# Shaping a minibinder for a rhodanese domain surface

The binder covers a patch where loops bearing a tryptophan and a tyrosine meet a helix presenting proline, threonine and arginine side chains. This surface belongs to a rhodanese domain-containing protein from Pseudomonadota, and the 88-residue minibinder lies across it mainly through its second and third helices. Every structure and binding effect here is computed, with nothing measured in the laboratory.

Target sequence: MTFATNIARTGALLAGLAYAALGLAQQAAPERLRLVGQETEFVAETAQGKVVITRVLTPCAKVKGWLQPLVPVPGVVPITEVELLGFYKDPEAMLVDMREPEWFVKATIPGAVNIPYTEVASRLGELGCAKTGKGWDCAKARKVVAFCNGPMCPQSPTAITAMVREGFPAGRIYYYRGGMFDWEGLGLTTVEGDL

Starting binder sequence: SSEFQEKLDEFLDKLYNRLKKYNVISEDEFDVLRNNLESIGEPDEEQLEYLIDILYDFVKYRSGDKDLAEKEKKAMLKLMKEFFKEVQ

Each step mutates the best design so far and is compared with it. Mutations carry forward only when predicted affinity rises.

## Where helices 2 and 3 meet the target

Step 1. What does V32L do in binder helix 2?

Prediction: Computed affinity falls sharply. Valine rests against target T158 and T161, whereas leucine reaches P157 and T158 and gives up T161. Both are hydrophobic, so shape is the likely issue: compact valine seems to fit this target helix better.

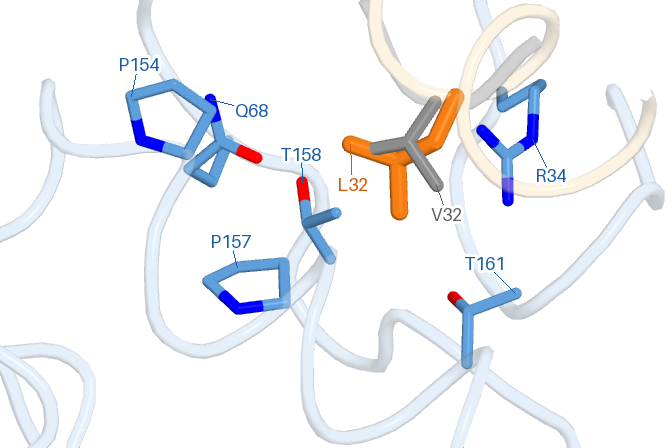
V32L near target P157, T158 and T161, with the old binder overlaid on the new pose, the old side chain gray, the new one orange and target residues blue. Only one of the repeated predictions is pictured each time, with dashes for its possible hydrogen bonds; the text follows the consensus of the predictions, so the two can differ.

Step 2. How does Y50A in helix 3 affect binding?

Prediction: This variant is expected to be a much weaker binder. Tyrosine lies against target W66 and P154, while alanine only grazes W66. Removing the ring probably leaves these nonpolar surfaces poorly covered.

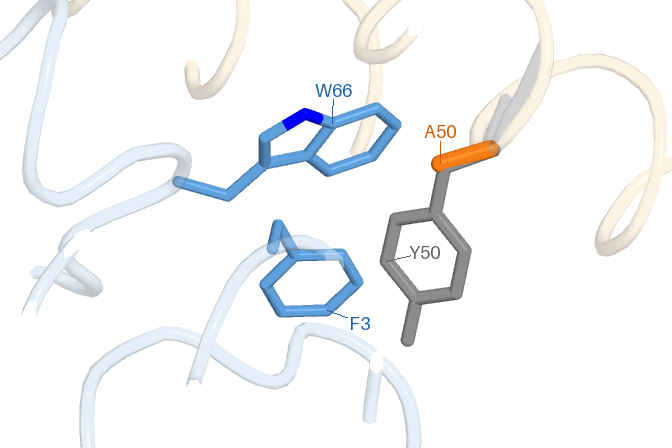
Y50A with target F3 and W66, the old binder overlaid on the new pose.

Step 3. What follows from E29Y in helix 2?

Prediction: There is a large predicted loss. Glutamate touches target T158 and A162; tyrosine keeps A162 and hydrogen-bonds to the backbone of target Y117. The binder shifts, rearranging contacts around target R165 and separating its own D28 from target T161. Accommodating the ring may cost more than the new bond supplies.

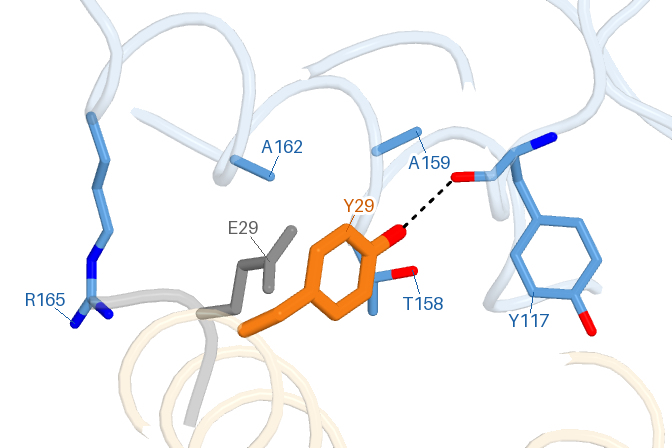
E29Y among target Y117, T158, A162 and R165.

## Helix 3 beside target T118

Step 4. What is the effect of Y61S?

Prediction: Modelled affinity rises, and the mutation is kept. Tyrosine only brushes target E100, P101, E102, T118 and E119, while serine forms a hydrogen bond with T118. The short side chain appears to place its hydroxyl where this loop can use it.

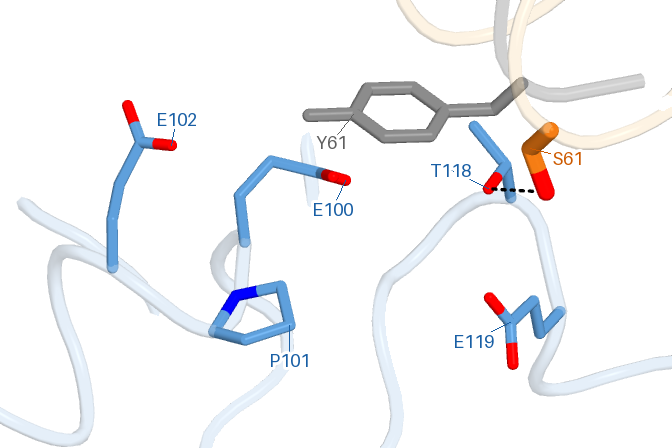
Y61S beside target E100, T118 and E119.

Step 5. How does the nearby F58L fare?

Prediction: A weaker binder is expected. Phenylalanine spans target Y117, T118 and T158, but leucine retains only T118. The broad ring seems better able to bridge the target's loop and helix.

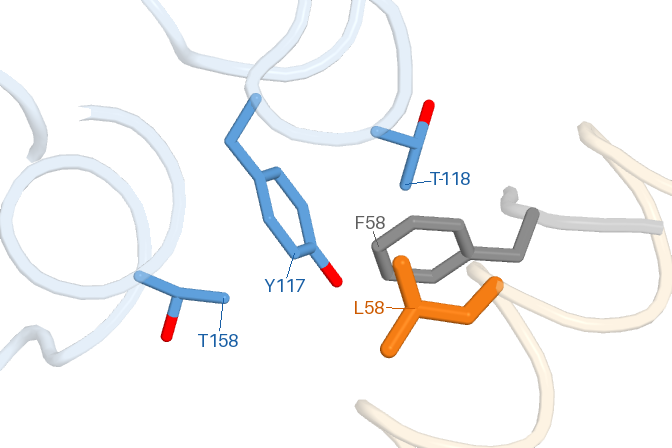
F58L with target Y117, T118 and T158.

## Binder position 39 and the neighboring helix faces

Step 6. What happens with S39W in helix 2?

Prediction: Computed affinity is essentially unchanged, so serine stays. Serine skims target L57, whereas tryptophan leans against target V36 and G37. The added contact brings no clear benefit, and the contacts alone do not say why.

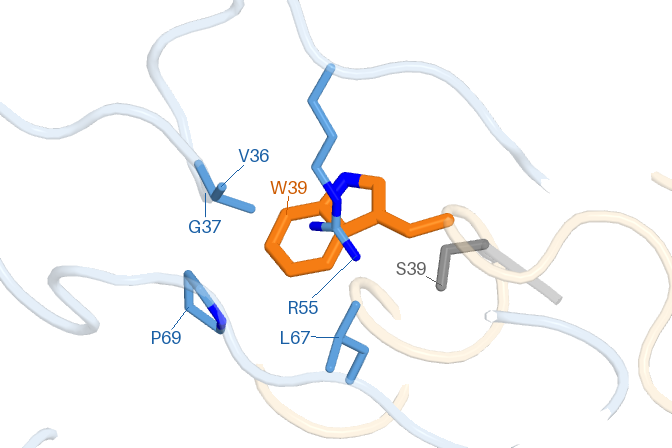
S39W near target V36, G37 and R55.

Step 7. What do E29Y and Q47D do together?

Prediction: The pair gives a large predicted loss. Beforehand, binder E29 touches target T158 and A162, and Q47 in helix 3 hydrogen-bonds to the target K62 backbone and, through its own backbone, to W66. The variant cannot be placed reliably, so its contacts are unknown. E29Y is already very costly alone, leaving the effect of Q47D unresolved.

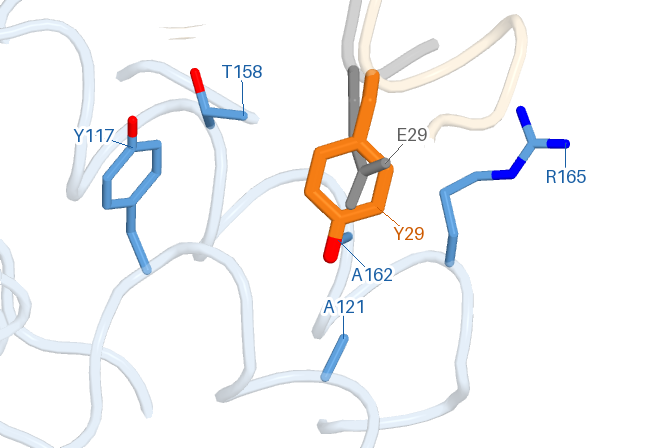
E29Y with target Y117, T158, A162 and R165.

Step 8. How does the design respond to S39E?

Prediction: It is expected to be a stronger binder, and E39 joins S61 in the best design so far. In place of serine's faint contact with target L57, glutamate lies along target L33 and R34, forming a salt bridge with R34 and a hydrogen bond to its backbone. Since tryptophan made little difference, charge and hydrogen bonding probably matter more here than bulk.

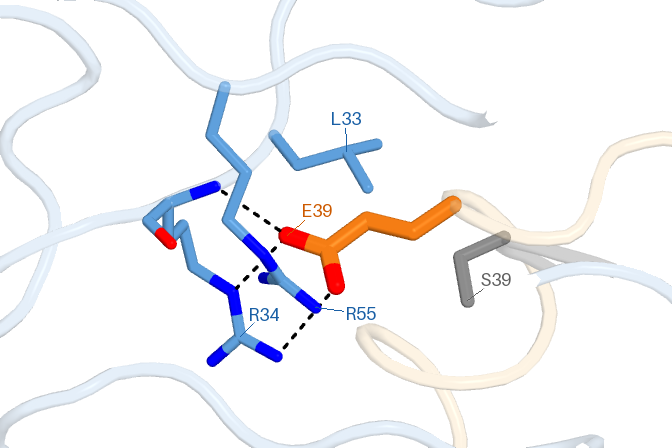
S39E beside target L33, R34 and R55.

Step 9. What comes of combining D57L and F58Q in helix 3?

Prediction: Expected affinity falls steeply. Leucine removes a negative charge close to target E100, but also aspartate's packing and hydrogen bond with target Y117. Glutamine hydrogen-bonds to Y117 yet loses phenylalanine's packing across Y117, T118 and T158. Binder V32 and E39 shed contacts too. Step 5 suggests that losing the ring contributes, though the mutations' shares cannot be separated.

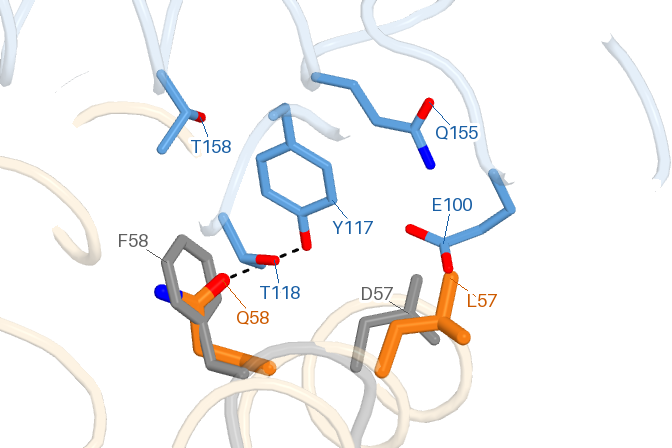
D57L and F58Q among target E100, Y117, T118 and T158.

## Around target W66 and Q68

Step 10. What results from S26K, in the loop before helix 2, together with N36S within that helix?

Prediction: The result is a predicted gain, and both mutations carry forward. At position 26, a hydrogen bond to target R165 gives way to lysine resting against that residue. S36 preserves asparagine's contact with target W66 and hydrogen bond to Q68. Elsewhere, binder E29 gains a salt bridge with R165, and binder V32 reaches target P157. Helix 2 may be seated better, but neither mutation can be credited alone.

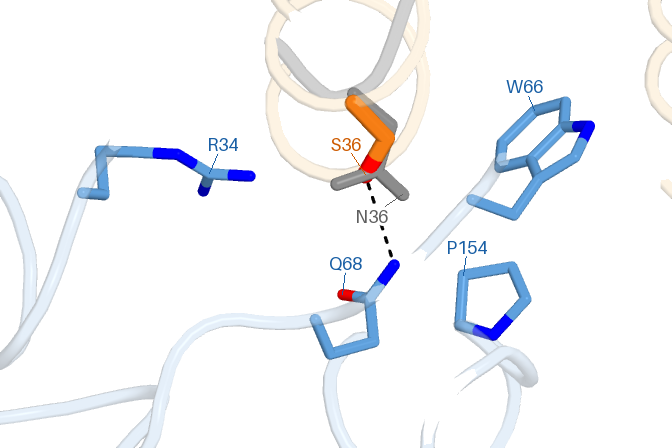
N36S near target W66, Q68 and P154.

Step 11. What does I54L do in helix 3?

Prediction: Modelled affinity holds about level, and isoleucine remains. Isoleucine contacts target Y117 and P154; leucine contacts W66, Y117 and Q155, and its backbone hydrogen-bonds to Y117. Binder E39 also gains a salt bridge with target R55. This site seems to accept either hydrophobic shape.

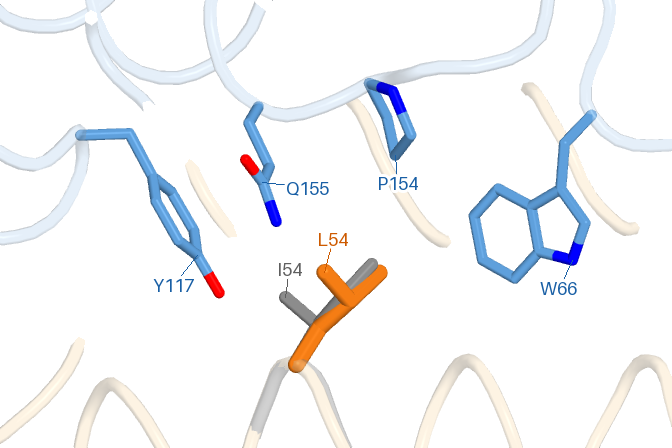
I54L among target W66, Y117, P154 and Q155.

Step 12. How does S36Q compare with the best design so far?

Prediction: It is expected to be a far weaker binder. Glutamine keeps the hydrogen bond to target Q68 but loses serine's contact with W66. Binder V32 parts from target P157, although the binder I54 backbone gains a hydrogen bond to target Y117. Longer than serine or asparagine, glutamine may be unable to reach Q68 while keeping the helix snug.

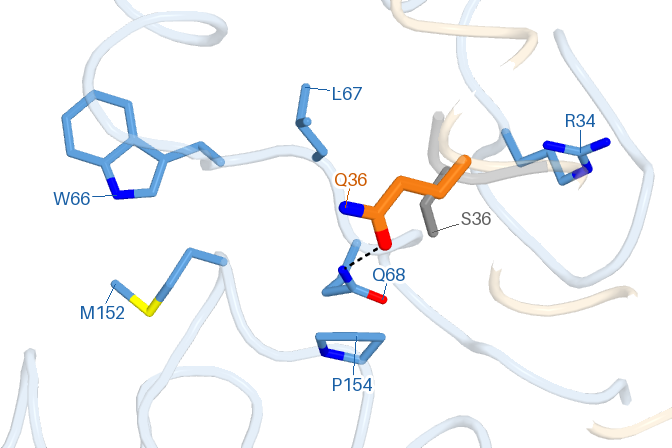
S36Q beside target W66, L67 and Q68.

## The helix 2 face, from target R165 to R34

Step 13. What happens when E29L accompanies E39R?

Prediction: The predicted loss is large. L29 touches target T161 and A162, giving up T158 and the R165 salt bridge. R39 leaves target L33 and R34 to touch P69 and hydrogen-bond to the L67 backbone. The binder shifts, and its Q47 and D57 lose contacts. Removing acidic partners from target arginines is a plausible cause, though neither mutation is tested alone.

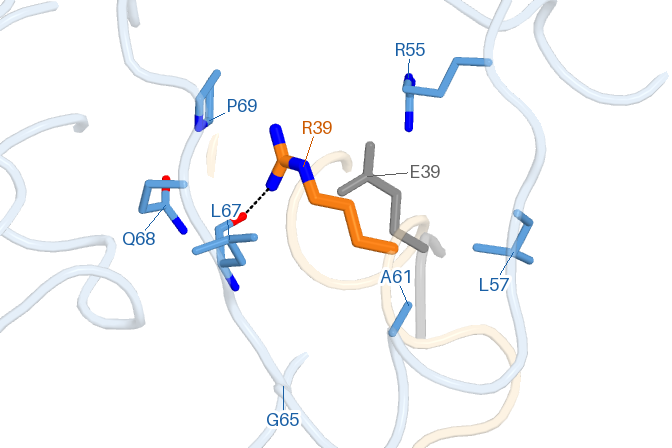
E39R near target R55, L67 and P69, the old binder overlaid on the new pose.

Step 14. What is the effect of D28P, early in helix 2?

Prediction: Computed affinity falls. Aspartate touches target T161 and forms a salt bridge with R165, while proline merely rests against R165. Binder K26 and E29 also lose their interactions with that arginine. A new salt bridge between binder E39 and target R55 apparently does not compensate.

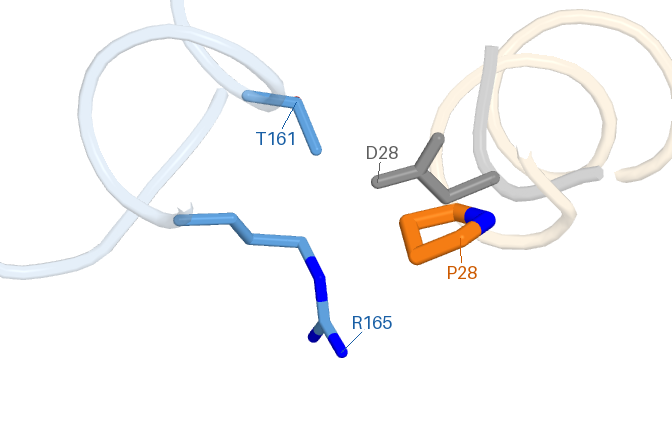
D28P with target T161 and R165.

Step 15. How do I40E in helix 2 and D57N in helix 3 fare together?

Prediction: They bring a predicted loss. E40 keeps isoleucine's contact with target G65 and adds a salt bridge to R55. N57 removes the like charge near target E100 and still hydrogen-bonds to Y117, but no longer lies against it. The binder Q47 backbone also loses its hydrogen bond to target W66. These losses may outweigh the improved charge pairing, and either mutation could be responsible.

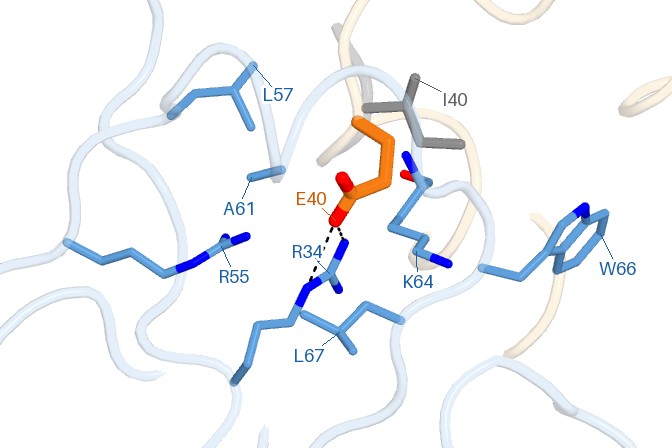
I40E near target R55, K64 and W66.

Step 16. What follows from S36G?

Prediction: The variant is expected to be a weaker binder. Glycine gives up serine's contact with target W66 and hydrogen bond to Q68, and only grazes R34. Binder I54 gains contact with W66, while binder Q47 loses its backbone bond there. The missing hydroxyl probably matters, and glycine may also loosen the helix.

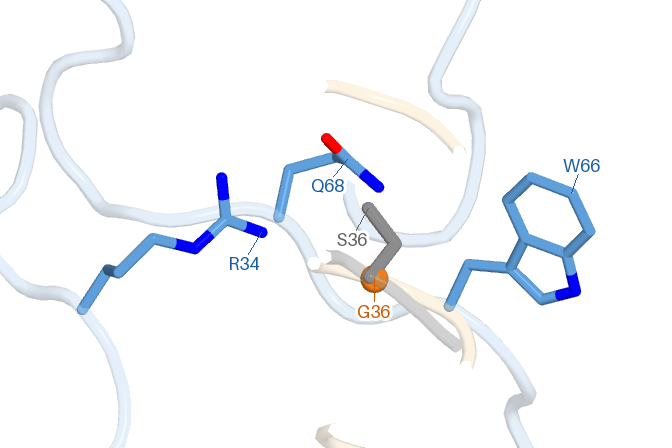
S36G with target R34, W66 and Q68.

## The whole interface

The best design overall carries S26K, N36S, S39E and Y61S. Its interface is modelled with confidence, and it is expected to be a much stronger binder than the start.

Final binder sequence: SSEFQEKLDEFLDKLYNRLKKYNVIKEDEFDVLRNSLEEIGEPDEEQLEYLIDILYDFVKSRSGDKDLAEKEKKAMLKLMKEFFKEVQ

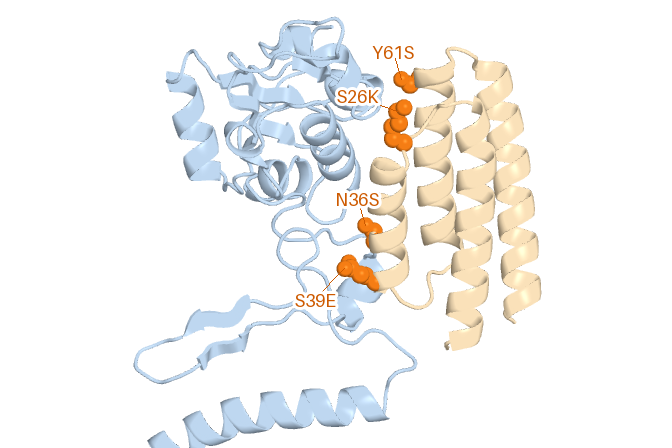
The final complex, with the target pale blue, the binder pale orange and the side chains changed by S26K, N36S, S39E and Y61S as orange spheres.

The predictions favor a hydrophobic center with aromatic rings at binder positions 50 and 58, the first against target W66 and P154, the second across Y117, T118 and T158. Binder L33, L37 and L51 also cover W66, though they are not varied here. Position 32 prefers compact valine to leucine, while position 54 accepts isoleucine or leucine.

Around that center, they favor small hydrogen-bonding side chains at binder positions 36 and 61, facing target Q68 and T118, with S36 supported in combination with K26. Acidic side chains suit positions 28 and 29 beside target R165, and position 39 beside target R34.

The predictions argue against removing the central rings or those acidic partners, placing tyrosine at position 29, or using glutamine or glycine at position 36. They also caution against adding a hydrogen bond or salt bridge at the expense of the surrounding fit.